# Editing a nanobody against NudI

The target is the nucleoside triphosphatase NudI from Methanobrevibacter.

Target sequence: MNDKWGLTVRGICEIDGEILLLKIRSKSKHDSHKWEIPGGKVKKGEFFDEALRREYLEETGLEIFIENLFDAIQRDYTACKSGEEVKSIQLIMKVNAKSKNVKISAEHEDYKWFSKEEINELYNQDLLSDASKIVFKK

Starting nanobody, numbered sequentially rather than by an antibody scheme: QLQLVESGGGLVQAGGSLRLSCTASGSTTLMGWFRQGPGKEREFVASIIIPFDMIYYADSVKGRFTISRDNAKNTLYLQMNSLKSEDTAVYYCAALAFASGPYSRFHWGKGTRVTVSS

Predicted complex (target, then binder):
């Protein structure tokens, strides 16, 4: 029996010791109004670096340079419409940008460049998306 | 807990070849190689994303390094050809365990040292 698989790519952009997070607009039950690492699903026929550059431009207006795969996580979920169990691999890339000037899309309600200490506080207050909590845990 | 054991490191002359191995104690969904040179941060080398049969290489190693896997042995290989002094590093295997739970995270091996002499 084959599992259903999904691929997501996210990019940690750190400038001057601060990391860019985007605040999720009211869209899903469990991640609404929480902060997430920018990124998105890899489309059919798309390589993950193409997907990450596309998502970053769409979500933040930033052109990025992808340095390396930094980390990876798996976060499974049940698809709302079909009820299918989906195994989601999320690639966490380290990326760079020339500017901190962000223009968010309609998908997000806010952005901020957070210090690592501030991210720890978001974690403790349960203000990070489920995927971002896994990445920033310890 | 998933355990990863690397082997195959050693001393080799520039222009030479080495083959690294990494054996996982259980099933994985992603396996890859990272390296850390003297005084440098750990950097990505190559990976296989198993359910998608997707292979990715860092630009610095394309055409010289080949990643492959033996599914039956849960073993990842890195064939390193045309080695240069800048390839000198401790090479680490990393993997995502195949898990039935809601999430999993990278596991890391202890590393195997590769030294490329001029």
């Amino acid at each position: 029996m084959n599992d259903k698989w999904g691929l997501t790519v996210r990019g940690i952009c750190e400038i001057d010791g601060e990391i860019l997070l985007l605040k999720i607009r009211s869209k899903s039950k469990h991640d609404s109004h929480k902060w997430e690492i920018p990124g998105g699903k890899v489309k059919k026929g798309e390589f993950f670096d193409e997907a990450l550059r596309r998502e970053y431009l769409e979500e933040t207006g930033l052109e990025i340079f992808i340095e390396n795969l930094f980390d990876a996580i798996q976060r499974d979920y049940t698809a709302c419409k079909s009820g299918e169990e989906v195994k989601s691999i999320q690639l966490i890339m380290k990326v760079n940008a020339k500017s901190k000037n962000v223009k968010i899309s309609a998908e997000h309600e806010d952005y901020k460049w957070f210090s690592k200490e501030e991210i720890n506080e978001l974690y403790n207050q349960d203000l990070l998306s489920d995927a971002s909590k896994i990445v920033f845990k310890k | 807990q998933l355990q990863l054991v690397e082997s195959g490191g050693g001393l080799v002359q520039a222009g030479g070849s080495l083959r690294l191995s990494c054996t996982a104690s259980g099933s994985t969904t992603l396996m890859g190689w990272f390296r850390q040179g003297p005084g440098k941060e750990r950097e990505f080398v190559a990976s296989i994303i198993i359910p998608f049969d997707m292979i990715y290489y860092a630009d610095s190693v394309k055409g010289r390094f080949t990643i492959s896997r033996d599914n039956a042995k849960n073993t990842l290989y890195l064939q390193m050809n045309s080695l240069k002094s800048e390839d000198t590093a401790v090479y680490y295997c990393a993997a995502l365990a195949f898990a039935s739970g809601p999430y999993s995270r990278f596991h890391w091996g202890k590393g195997t040292r590769v030294t490329v002499s001029s």

All structures and binding effects here are inferred by computation, not observed.

## T29->F and Y103->Q

Q: What do T29->F and Y103->Q do to the starting nanobody?

A: They are predicted to impair binding greatly. Originally, binder T29 rests against target W5, and Y103 against the target's helix residue I134. The variant cannot be placed reliably, so crowding at 29 and loss of the ring at 103 are only possible causes. The starting design remains the current lead.

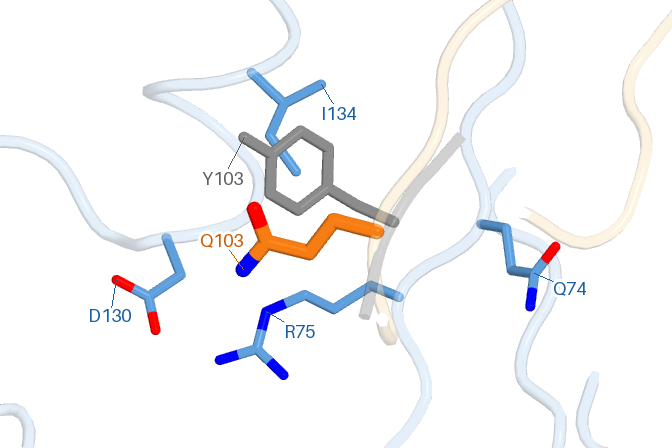
Y103->Q near target Q74, R75, D130 and I134, with the old side chain gray, the new one orange and target residues blue. Only one of the repeated predictions is pictured each time, with dashes for its possible hydrogen bonds; some don't hold up in repeat predictions, and the text doesn't count them.

## P51->A and S104->E

Q: How does the binder fare with P51->A and S104->E?

A: Predicted binding is weaker. Alanine keeps proline's contact with target W5 but no longer reaches I89. Glutamate preserves the backbone hydrogen bond to target Q74, though its charge may sit poorly near target D76.

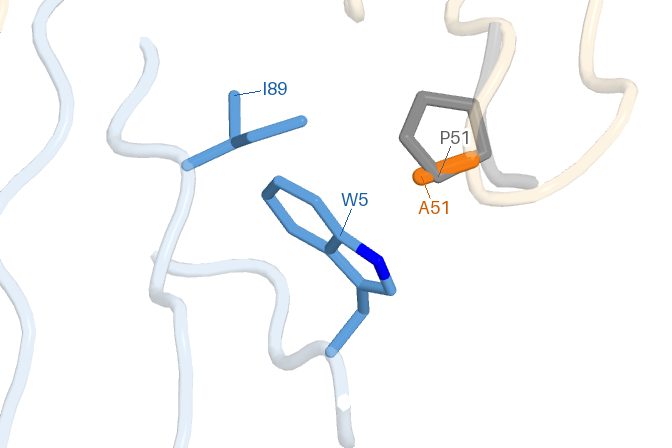
P51->A beside target W5 and I89.

## P102->H and R105->D

Q: What follows from P102->H with R105->D?

A: The variant is far inferior by the score and has no dependable pose. In the current lead, P102 pairs backbones with target D76, while R105 forms a salt bridge to target D71 and a hydrogen bond to the I134 backbone. Aspartate could repel D71, although histidine may share the blame.

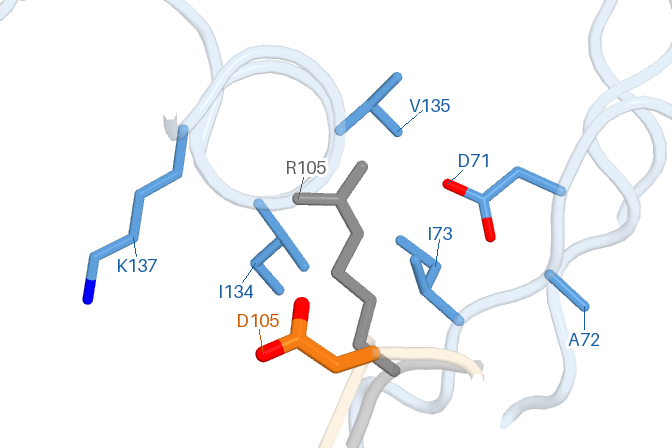
R105->D, overlaid on the earlier pose, near target D71, I134 and K137.

## I55->F and F106->K

Q: What about I55->F with F106->K?

A: The pair is predicted to be very harmful. Binder F106 lies against target D71 and A72. Lysine trades that packing for a salt bridge to D71, and binder T29 gains a hydrogen bond to target Q74. Position 55 loses only a faint contact with target F47, suggesting that the new polar contacts cannot replace nonpolar packing at 106.

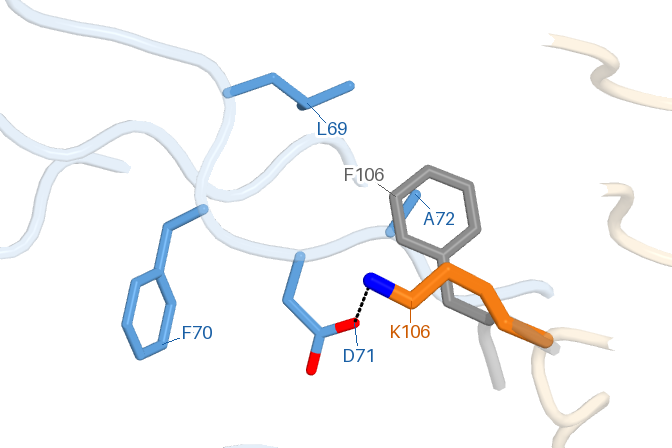
F106->K beside target L69, F70, D71 and A72.

## D53->G and F98->Y

Q: How do D53->G and F98->Y affect the design?

A: They are predicted to improve binding, and the variant becomes the current lead. Tyrosine keeps the ring against target W5, adds packing with K87 and forms a hydrogen bond to D3. Its hydroxyl is a plausible source of the gain. Position 53 has no lasting target contact either way, but glycine could contribute indirectly.

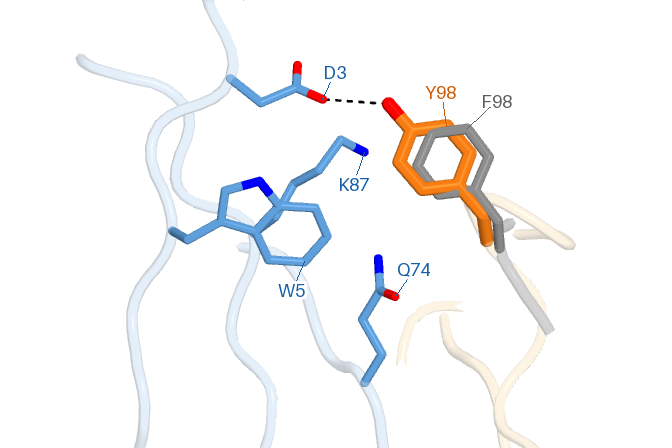
F98->Y among target D3, W5, Q74 and K87.

## L96->N and Y103->R

Q: What happens with L96->N and Y103->R?

A: Predicted binding is much weaker, with no trustworthy placement. Binder L96 normally covers target strand residues A72 and I73, and Y103 meets target I134. Polar or charged replacements probably suit these nonpolar partners poorly.

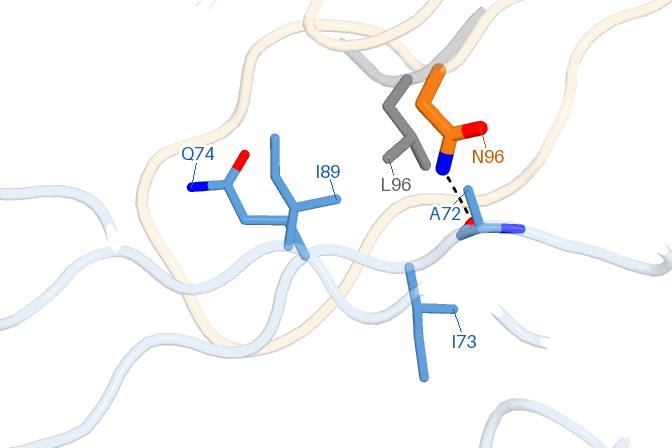
L96->N near target A72, I73, Q74 and I89.

## F52->W and Y56->F

Q: How do the aromatic swaps F52->W and Y56->F compare?

A: They are predicted to be harmless but bring no gain, so neither is kept. Tryptophan retains target W5, G6 and L7 and adds I89. Position 56 keeps target F48 but loses M93, while binder I49 loses target F48. These changes may cancel out.

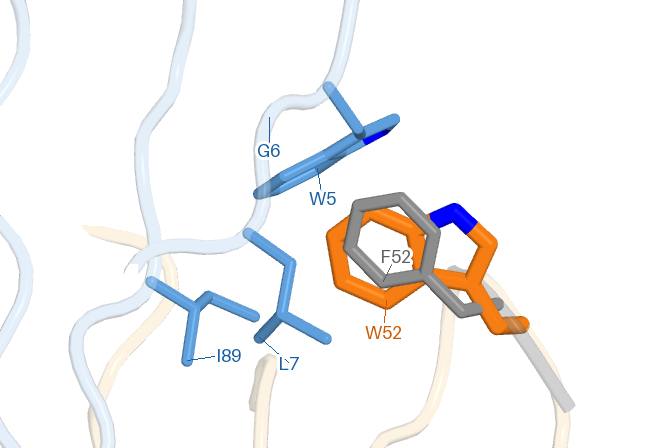
F52->W beside target W5, G6, L7 and I89.

## L30->T and S104->K

Q: What is the effect of L30->T plus S104->K?

A: This variant is inferior by the score. Lysine keeps the backbone bond to target Q74, packs against it and adds a salt bridge to D76. Binder Y98 and Y103 also gain contacts. Position 30, which grazed target A72, I89 and L91, now grazes only I89. The contacts do not readily explain the decline.

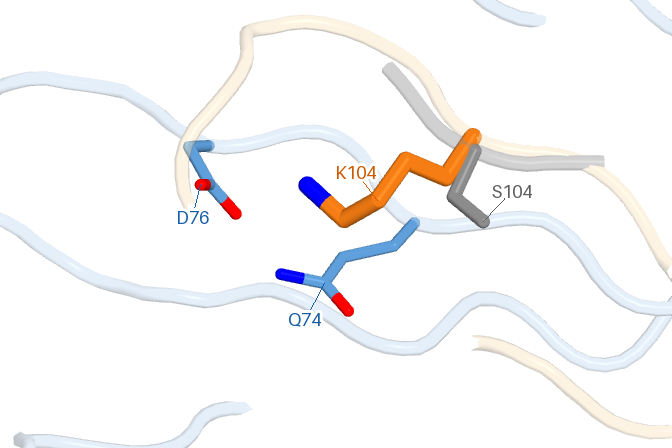
S104->K beside target Q74 and D76.

## F52->S and R105->I

Q: Where do F52->S and R105->I leave the binder?

A: They are predicted to impair binding severely, and the pose becomes uncertain. Serine probably cannot cover target W5, G6 and L7 as phenylalanine does. Isoleucine also lacks the charged group that arginine offers to target D71 and the I134 backbone.

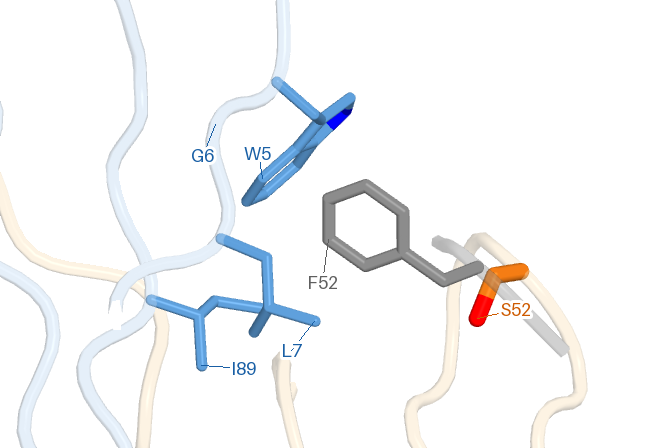
F52->S, overlaid on the earlier pose, with target W5, G6, L7 and I89.

## F52->V and P102->Y

Q: What comes of F52->V with P102->Y?

A: Predicted binding is far weaker. Valine only brushes target W5 and loses G6 and L7. Tyrosine replaces proline's light contact with packing and a backbone bond to target D76. Elsewhere, binder I49 loses target F48 and L91, and Y98 loses its bond to target D3. The losses appear to outweigh the additions.

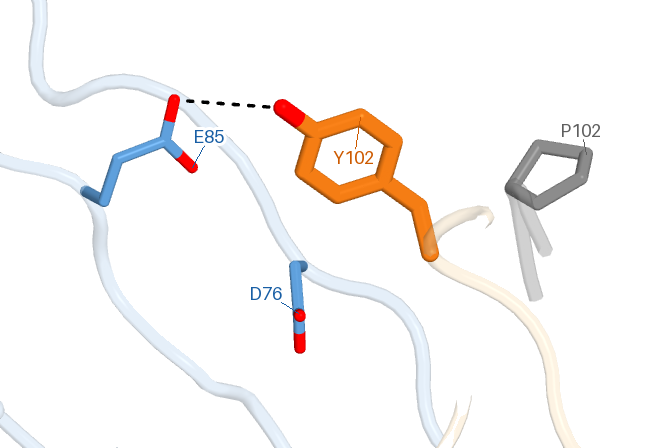
P102->Y near target D76 and E85.

## P102->G and F106->L

Q: How does the design respond to P102->G and F106->L?

A: The variant is superior by the score and becomes the current lead. Glycine makes a backbone hydrogen bond to target D76, which proline only skims, perhaps because the loop can now adjust. Leucine preserves the packing against target D71 and A72, so a ring seems unnecessary there. Binder Y98 also settles against target D3.

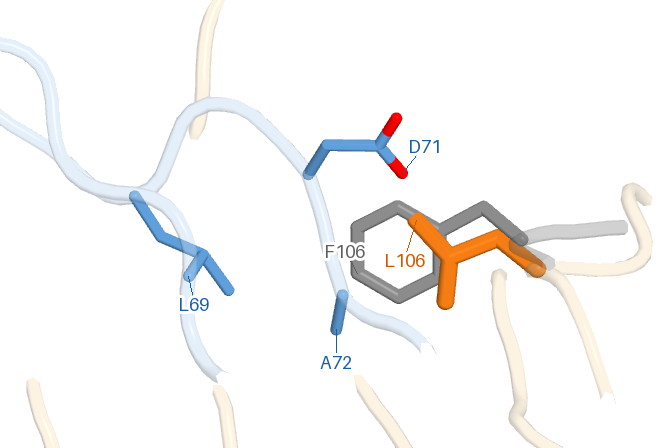
F106->L beside target L69, D71 and A72.

## L30->K and Y56->K

Q: What do the lysine edits L30->K and Y56->K bring?

A: They are predicted to be highly harmful, and no reliable pose emerges. Binder L30 lightly touches target A72 and L91, while Y56 lies against target F48 and M93 and bonds to the E67 backbone. Burying charge on these largely nonpolar surfaces is probably costly.

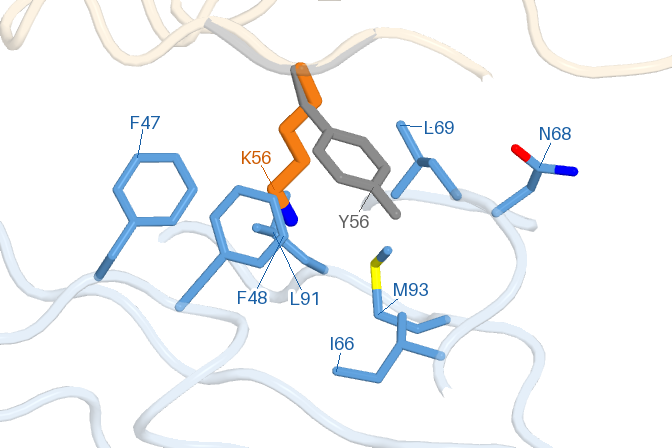
Y56->K, overlaid on the earlier pose, near target F48, I66, L91 and M93.

## G102->L and L106->G

Q: What if two residues trade places, through G102->L and L106->G?

A: The exchange is predicted to impair binding sharply. Position 102 loses its backbone bond to target D76, and glycine at 106 gives up the packing with target D71 and A72, scarcely reaching the latter. Binder Y98 also stops packing against target D3. Both bulk at 102 and a gap at 106 may hurt.

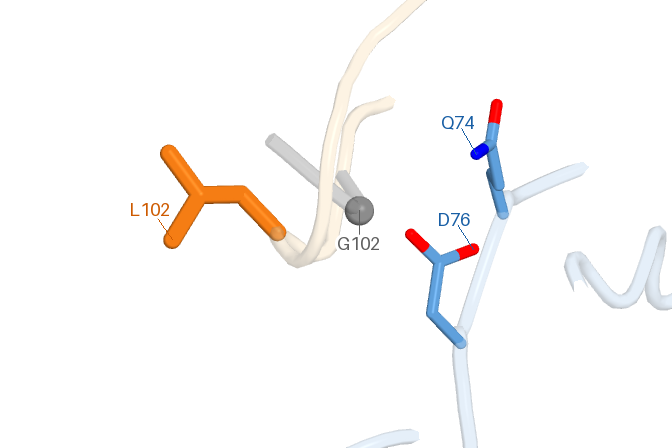
G102->L near target Q74 and D76.

## A99->V and Y103->W

Q: What results from A99->V and Y103->W?

A: Predicted binding is about unchanged, and the current lead stays. Valine keeps the backbone bonds to target Q74 and K87 and adds packing with Q74. Tryptophan lies against target R75 and I134, whereas tyrosine only grazes Q74 and R75. Binder R105 regains its salt bridge to target D71. Why these additions bring no gain is unclear.

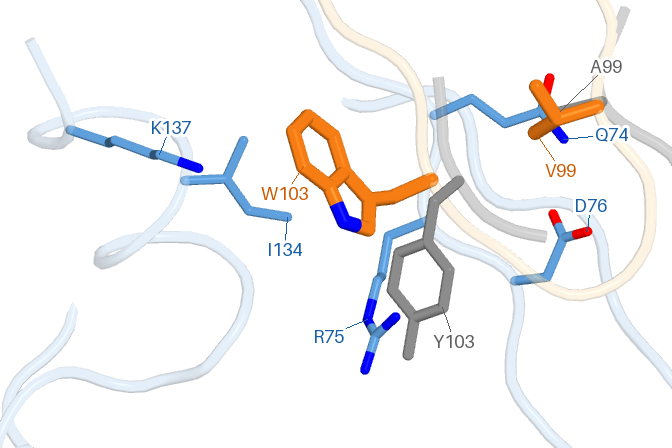
A99->V and Y103->W with target Q74, R75, D76, I134 and K137.

## M54->I and G101->R

Q: How do M54->I and G101->R turn out?

A: Together they are predicted to be helpful, and both enter the current lead. Position 54 shifts from target L7 and F47 to helix residue F48. Arginine brushes target K87, where glycine had no steady partner. Binder S100 gains a backbone bond to target K87, while G102 loses its bond to target D76 and I49 loses target F48. Either repacking or loop adjustment could explain the gain.

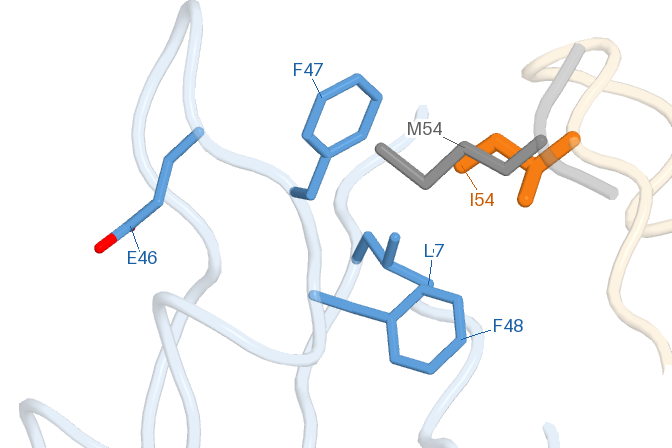
M54->I near target L7, E46, F47 and F48.

## I54->M and Y98->V

Q: What does I54->M do alongside Y98->V?

A: Predicted binding is weaker, so both edits are dropped. Methionine leaves target F48 for L7 and F47. Valine retains target W5 but loses tyrosine's contacts with D3 and K87, and binder S100 loses its bond to target K87. This fits a useful role for tyrosine, though the two edits cannot be separated.

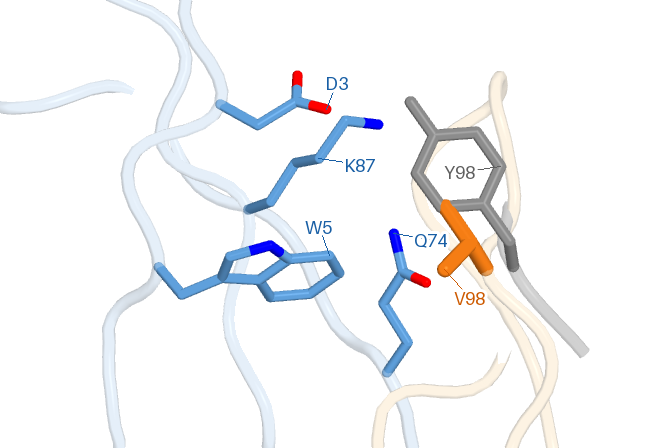
Y98->V among target D3, W5, Q74 and K87.

## The final design

The best design carries D53->G, M54->I, F98->Y, G101->R, P102->G and F106->L. Its predicted binding is much stronger than the starting nanobody's, and its interface is modelled with confidence.

Final sequence: QLQLVESGGGLVQAGGSLRLSCTASGSTTLMGWFRQGPGKEREFVASIIIPFGIIYYADSVKGRFTISRDNAKNTLYLQMNSLKSEDTAVYYCAALAYASRGYSRLHWGKGTRVTVSS

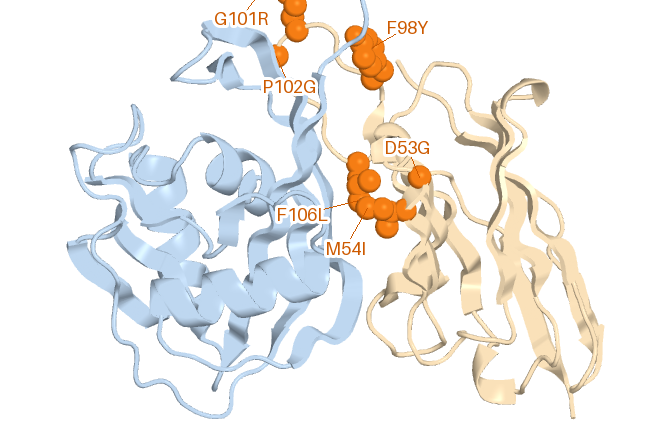
The final complex, with the target pale blue, the binder pale orange and side chains that differ from the start as orange spheres.

## What NudI wants from a binder

The predictions favor broad nonpolar packing. Binder I49, P51 and an aromatic residue at 52 cover the target patch around W5, L7, I89 and L91. Binder I54 and Y56 meet target F48, F44 meets target N68 and L69, and L96 and leucine or phenylalanine at 106 cover the target strand from D71 to I73.

They also favor tyrosine at 98, reaching target D3, W5 and K87, and a loop with glycine at 102 whose backbone at 99, 100 and 104 bonds to target Q74 and K87. An aromatic residue at 103 suits target I134.

Because edits come in pairs, single-position lessons are tentative. The predictions disfavor small residues at 52, bulky ones at 102, lysine or glycine at 106, and strongly polar replacements at 30, 56, 96 or 103. Charged residues at 104 appear only in losing variants, as do replacements of R105, although that arginine ends up near the like-charged target K137. A new salt bridge alone does not ensure stronger predicted binding.